# Reading mutations at a minibinder's interface with LolD

The starting design is a 63-residue minibinder that lays two helices against LolD, the ATP-binding protein of the lipoprotein-releasing system, from Eubacteriales.

Target sequence: MKIELKDIKKSYQIPGQDEFKVLKGINFLISQGEYISIIGRSGCGKTTLLKIVGLLDIPTEGDVIIDGVKEKELWNDELADLRRRKLGFIFQDYFLLEHLTVLDNMILPALLDKAEEKKSLERAEELANYLQIDNRLLLKYPKELSGGEKQRVAIARALFNDPDILLADEPSGNLDEQSKKNVEKIFKDLHENINKSILLVTHDLEFAKWSEKCYQLQNGVLVKG

Starting binder sequence: SKRKKRVAREIKMAIEELKKQLAEYRKDPERYRGEIEKTEFGILYLEDRYPRLEEVIEEEANQ

Predicted complex (target, then binder):
């Protein structure tokens, strides 16, 4: 799966205020198997850019192109299917549902679908083994987990439907140094050995060094990092 | 099934709690700009992935 942004602009209109221009002409391409990072200051538009690449937000101007087809030429059901089946999201705050078990959080992407429960449980165990999530944690709740364990569960959730592209928003921002190192190694393995495409947005230059390409989001445009 | 209904209710409750938290952050948006952005992203993700939660809840209630 390949996603291309052509001259992407994004603005927000606040009633009673001037237009706020966040993205001022973004040209960006992520091809199959690429590991790309985007760095920049907090509030510079990294999350806005990630949402547009993730097909969760529509740009004010410009084109999003998915395997050669413009996003605006796709039906809403087609876009929803692409997001659910092809894109995995990893959040800084883990975004685990506190009243669901670890297991239910891991299988969440397929839980309301017609997926067979036995196959979902087998996939969850496979991912738990891969991400070193102790099987004894599966029936626990997120509040019983460390930050590092929470993030590995969130990564498992993102991987559950076997997506082509992982979209990560500050995935180590709330982690101690050892857990950060662990997440960095997981992302390296996903890219090098499993051939996932990864878009990482972060302010952490040490984490960004693991990517093949690094861009800086500055004044609403991308420059080489 | 009962598991689907329970999960749909939990996702709905999580969205509602995030919206309450977002409203609190928006009372001082300069201070909570980062939190607002993250909370908005979470709500957007959940609502996109799990549309029609109320239909799932009502269907399971009628069985």
């Amino acid at each position: 799966m390949k996603i291309e942004l052509k001259d992407i602009k994004k603005s927000y209109q606040i009633p009673g205020q001037d237009e706020f221009k966040v993205l001022k002409g973004i040209n960006f391409l992520i091809s199959q198997g690429e590991y790309i990072s985007i760095i920049g200051r907090s509030g510079c538009g990294k999350t806005t850019l990630l949402k547009i690449v993730g097909l969760l937000d529509i740009p004010t101007e410009g084109d999003v192109i998915i395997d050669g087809v413009k996003e605006k030429e796709l039906w809403n059901d087609e876009l929803a299917d692409l997001r659910r089946r092809k894109l995995g999201f990893i959040f800084q705050d883990y975004f685990l549902l506190e009243h669901l078990t670890v297991l239910d959080n891991m299988i969440l992407p397929a839980l309301l679908d017609k997926a067979e429960e036995k196959k979902s449980l087998e996939r969850a165990e496979e991912l738990a083994n891969y991400l070193q999530i102790d099987n004894r944690l599966l029936l626990k709740y997120p509040k019983e987990l460390s930050g590092g364990e929470k993030q590995r569960v969130a990564i498992a959730r993102a991987l559950f439907n076997d997506p082509d592209i992982l979209l990560a928003d500050e995935p180590s921002g709330n982690l101690d140094e050892q857990s950060k190192k662990n997440v960095e190694k997981i992302f390296k393995d996903l890219h090098e050995n499993i051939n996932k495409s990864i878009l990482l947005v972060t302010h952490d230059l040490e984490f960004a060094k693991w990517s093949e390409k690094c861009y800086q989001l500055q004044n609403g445009v991308l420059v080489k990092g | 099934s009962k598991r689907k209904k329970r999960v749909a209710r939990e996702i709905k409750m999580a969205i509602e709690e995030l919206k309450k938290q977002l409203a609190e952050y928006r009372k001082d948006p300069e201070r909570y700009r980062g939190e607002i952005e993250k909370t908005e992203f979470g709500i957007l993700y959940l609502e996109d992935r799990y549309p029609r939660l109320e239909e799932v809840i009502e269907e399971e209630a009628n069985q």

The binder's first helix rests Val7 on a patch of target leucines, while its Arg3 and Arg6 pair with acidic residues nearby. The second helix sets Phe41 and Tyr45 against the target's Phe89 and Phe91, and its Asp48 forms a salt bridge with the target's Arg83.

Nothing here is measured experimentally: all structures and binding effects are computational predictions. Each mutant is made from, and compared with, the current lead, meaning the best design so far.

## 1. Q21K

Gln21, in the binder's first helix, has no lasting contact with the target. The model suggests that Q21K leaves affinity about where it was.

The lysine finds no partner either, which probably explains the indifference. The starting design remains the current lead.

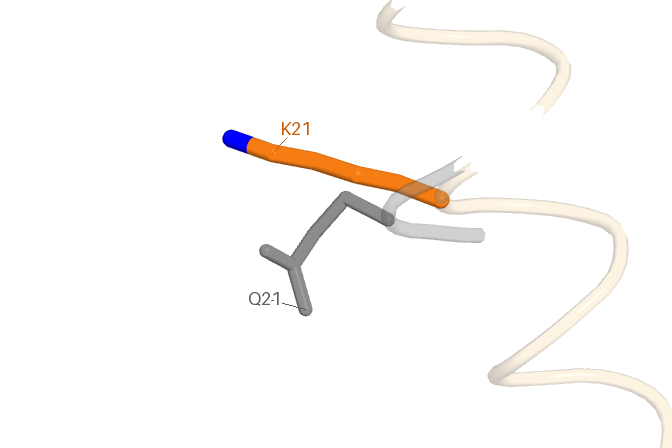
Close-up of Q21K, with the old side chain gray and the new one orange; target residues, otherwise blue, are too distant to be drawn. Only one of the repeated predictions is pictured each time, with dashes for its possible hydrogen bonds; some don't hold up in repeat predictions, and the text doesn't count them.

## 2. Y50F

Tyr50, in the binder's second helix, lies against the target's Leu108 and Leu112 and hydrogen-bonds to the Leu108 backbone. Against the current lead, Y50F is predicted to make a better binder.

Phenylalanine gives up the hydrogen bond but keeps both leucines. Burying a hydroxyl means stripping water from it, and in this oily setting the bond may not repay that cost. Elsewhere, binder Arg33 reaches target Phe20, and binder Arg6 loses its salt bridge. Y50F is carried forward.

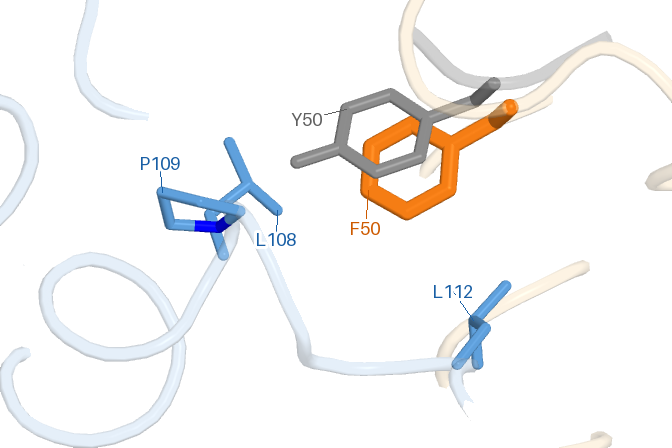
Y50F beside the target's Leu108, Pro109 and Leu112.

## 3. Y45W+L46F

The binder's Tyr45 touches the target's Phe89, Phe91 and Phe95, while its neighbor Leu46 touches target Phe95 and Leu97. In the Y45W+L46F mutant, the modelled interaction is strengthened.

Trp45 keeps Phe89 and Phe91 and exchanges Phe95 for target Arg157, and Phe46 retains the leucine's partners. Larger aromatic surfaces plausibly fill this hydrophobic region better, though neither mutation can be credited alone. Both join the current lead.

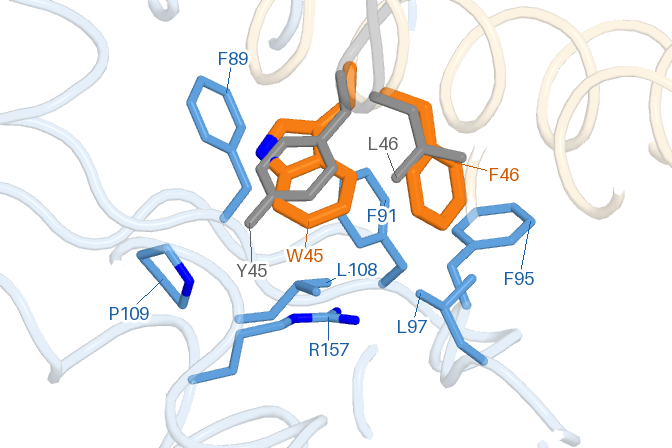
Y45W+L46F among target residues including Phe89, Phe91, Phe95, Leu97 and Arg157.

## 4. V7S+F50H

The binder's Val7 sits against target Leu100, Leu111 and Leu112, and its Phe50 meets Leu108 and Leu112 from the other helix. If we introduce V7S+F50H, we can expect much looser binding.

Of those partners, Ser7 keeps only Leu111 and His50 only Leu112. Smaller, more polar side chains probably leave the leucine patch poorly covered, but their shares of the loss cannot be separated. Neither is kept.

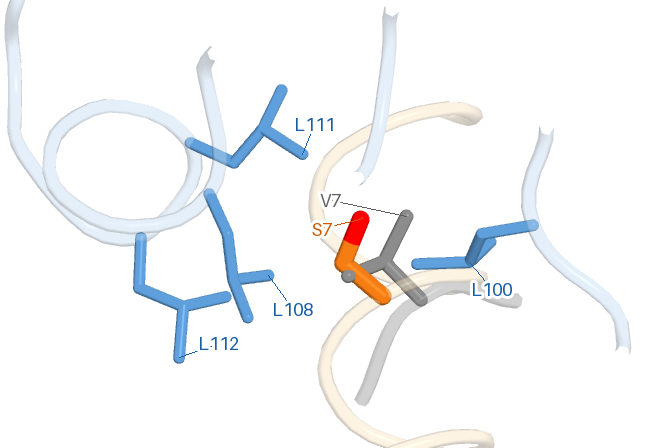
V7S with the target's Leu100, Leu108, Leu111 and Leu112.

## 5. P51K

Pro51 lies in the binder's second helix and makes no persistent target contact. The P51K mutant's predicted affinity increases.

Lys51 has no persistent partner either, so direct contact does not explain the gain. Proline lacks the backbone NH that helices use for hydrogen bonding, and replacing it may let the binder settle differently. Contacts do shift on the first helix: Lys4 gains target Leu111 but loses Leu112 and Asp113, Arg6 gains target Leu100, and Val7 trades target Leu112 for Leu108. P51K is carried forward.

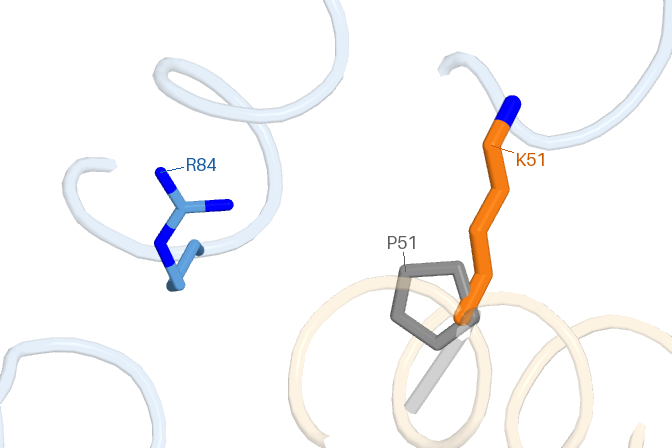
P51K with the target's Arg84.

## 6. E37Q

Glu37, in the binder's second helix, touches target Thr47 and hydrogen-bonds to Thr48. The model suggests that E37Q leaves affinity essentially unchanged.

Glutamine loses that bond but stays against Thr47 and adds target Gly43, so the negative charge appears dispensable. The current lead keeps Glu37.

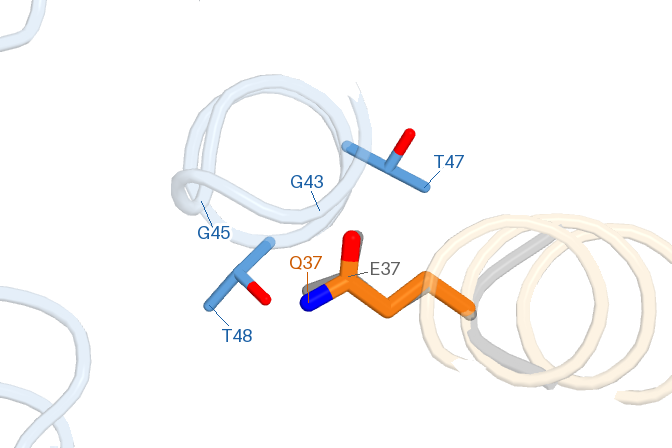
E37Q near the target's Gly43, Gly45, Thr47 and Thr48.

## 7. I11V

Ile11, in the binder's first helix, now rests on target Leu97. Against the current lead, I11V is predicted to give a comparable binder.

Valine is shorter by a carbon yet still reaches Leu97, which may be all this position needs. The mutation is not adopted.

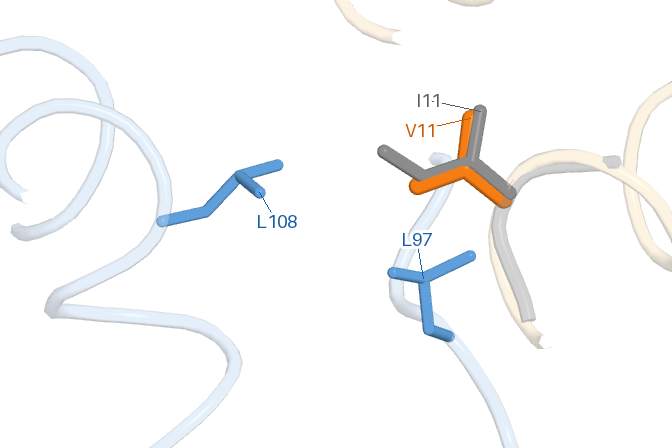
I11V beside the target's Leu97 and Leu108.

## 8. R52Q

The binder's Arg52 touches target Leu112 and hydrogen-bonds to its backbone, but also lies against the like-charged target Arg84. In the R52Q mutant, the computed interaction is preserved.

Glutamine keeps contact with Leu112 and hydrogen-bonds to Arg84 and the backbone of target Ala80. However, binder Arg49 now approaches target Arg83, so repulsion may simply have moved. Arg52 stays.

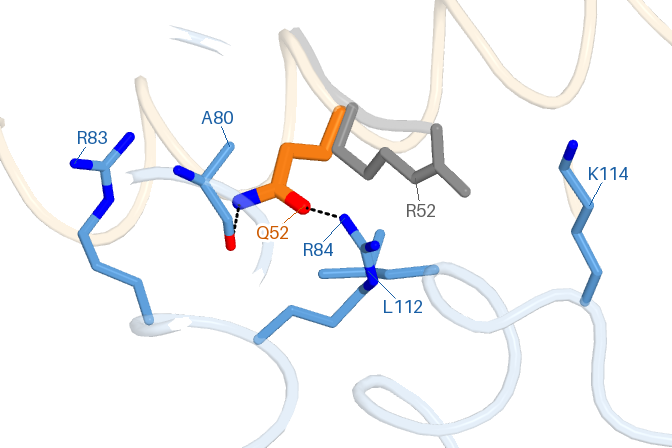
R52Q with the target's Ala80, Arg83, Arg84, Leu112 and Lys114.

## 9. E10S

Glu10, in the binder's first helix, hydrogen-bonds to target His99 and lies along both His99 and Leu100. If we introduce E10S, the prediction is steady binding.

Serine lets go of His99 and touches target Leu97 and Leu100. The lost bond may be worth little, or the new contact may offset it. The current lead is unchanged.

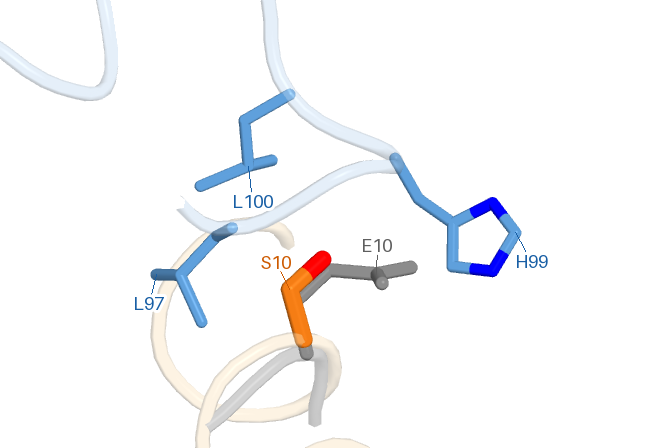
E10S near the target's Leu97, His99 and Leu100.

## 10. F41Y+D48Q

The binder's Phe41 nestles among target Thr47, Leu50, Lys51, Leu56, Phe89, Phe91 and Asp169. Further along the helix, Asp48 touches target Leu56 and pairs with Arg83. The F41Y+D48Q mutant's predicted affinity is maintained.

Tyrosine keeps the same surroundings, and glutamine replaces the salt bridge with a hydrogen bond to Arg83, although binder Trp45 slips off Leu56. Both replacements seem to preserve the old roles, but opposing effects could also cancel. Neither is carried forward.

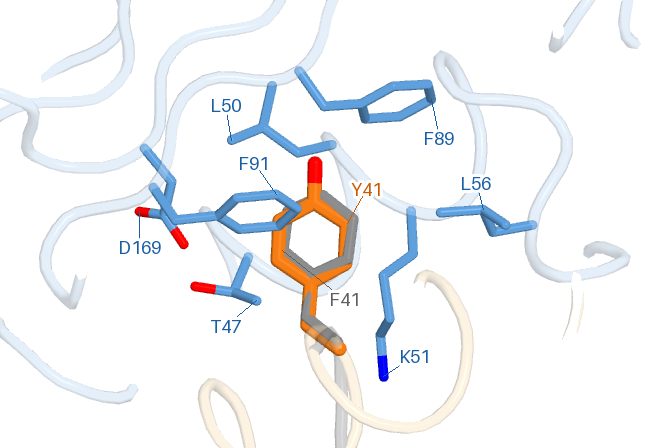
F41Y among the target's Thr47, Leu50, Lys51, Leu56, Phe89, Phe91 and Asp169.

## 11. R3T

Arg3, near the binder's N-terminus, forms salt bridges with target Asp104 and Glu117. The model suggests that R3T leaves affinity much as before.

Threonine loses the bridges and only grazes target Leu111. Charge pairs exposed to water often contribute little net energy, which may be the case here. The current lead retains Arg3.

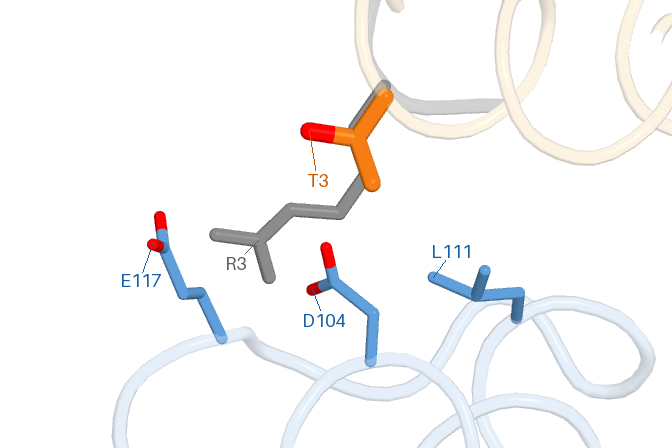
R3T with the target's Asp104, Leu111 and Glu117.

## 12. M13I

Met13, in the binder's first helix, just brushes target His99. Against the current lead, M13I is predicted to bind about equally well.

Isoleucine makes no sustained target contact, and there was probably little to lose. It is not kept.

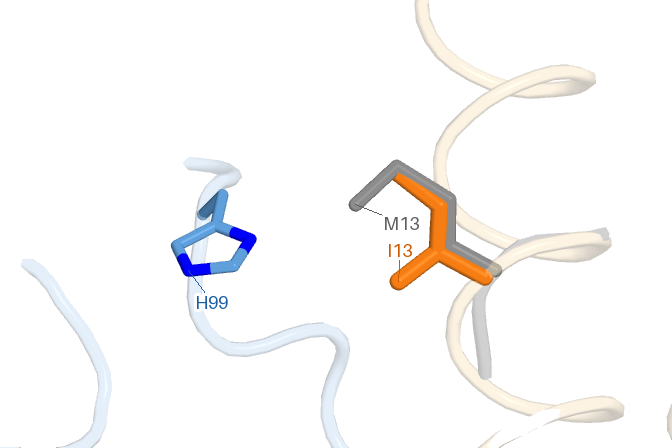
M13I near the target's His99.

## 13. G42F

Gly42, in the binder's second helix, has only a glancing contact with target Phe95. In the G42F mutant, the modelled interaction is weakened.

The new ring meets target Phe91, Asp93 and Phe95, but other contacts give way. Binder Glu10 loses its hydrogen bond to target His99, and binder Ile11 and Lys38 leave target Leu97 and Gln92, respectively. The added bulk may wedge the binder out of its former seat. Gly42 stays.

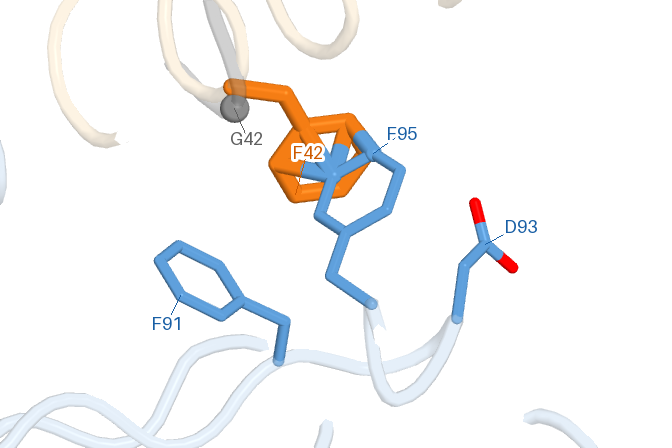
G42F beside the target's Phe91, Asp93 and Phe95.

## 14. R3K

This mutation keeps the positive charge of binder Arg3, which pairs with target Asp104 and Glu117. The R3K mutant's computed affinity holds level.

Lysine bridges only to Asp104, and binder Arg6 loses contact with target Leu100. Together with R3T, this suggests that little depends on the salt bridges at this position. The mutation is not adopted.

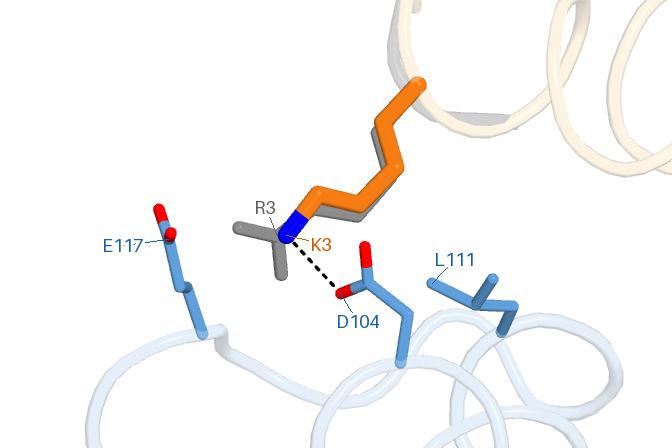
R3K with the target's Asp104, Leu111 and Glu117.

## 15. F46Y

The binder's Phe46 lies against target Phe95 and Leu97. If we introduce F46Y, we can expect binding to stay about the same.

Tyrosine keeps both partners and adds a hydrogen bond to the Phe95 backbone, which perhaps only repays the cost of taking its hydroxyl out of water. Phe46 remains.

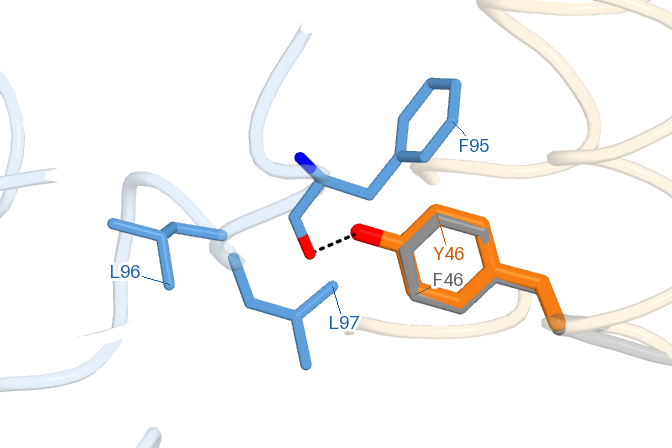
F46Y beside the target's Phe95, Leu96 and Leu97.

## The resulting design

The best design overall carries Y45W+L46F+Y50F+P51K. It is predicted to bind far better than the starting design, and its interface is modelled with confidence.

Final binder sequence: SKRKKRVAREIKMAIEELKKQLAEYRKDPERYRGEIEKTEFGILWFEDRFKRLEEVIEEEANQ

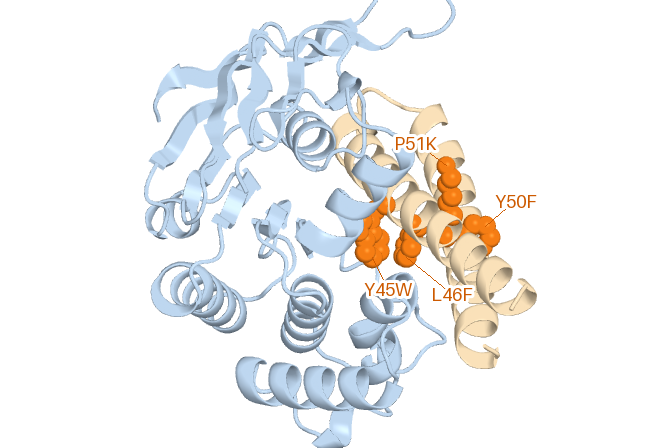
The whole final complex, with the target pale blue, the binder pale orange and the side chains that differ from the start as orange spheres.

## What LolD wants from a binder

The predictions favor large aromatic side chains on the binder's second helix: Phe41 and Trp45 against target Phe89 and Phe91, and phenylalanine or tyrosine at 46 against target Phe95 and Leu97. They also favor nonpolar residues around the target's Leu100, Leu108, Leu111 and Leu112, with valine at binder position 7 and phenylalanine over tyrosine at 50, although Phe50 is not among the final model's main contacts. Lysine is preferred to proline at 51, possibly for the sake of the helix.

Polar contacts look more negotiable, since the substitutions at binder positions 3, 10, 37 and 52 hardly move predicted affinity. The changes to avoid, on these predictions, are making positions 7 and 50 smaller and more polar together, and putting a bulky ring in place of the binder's Gly42.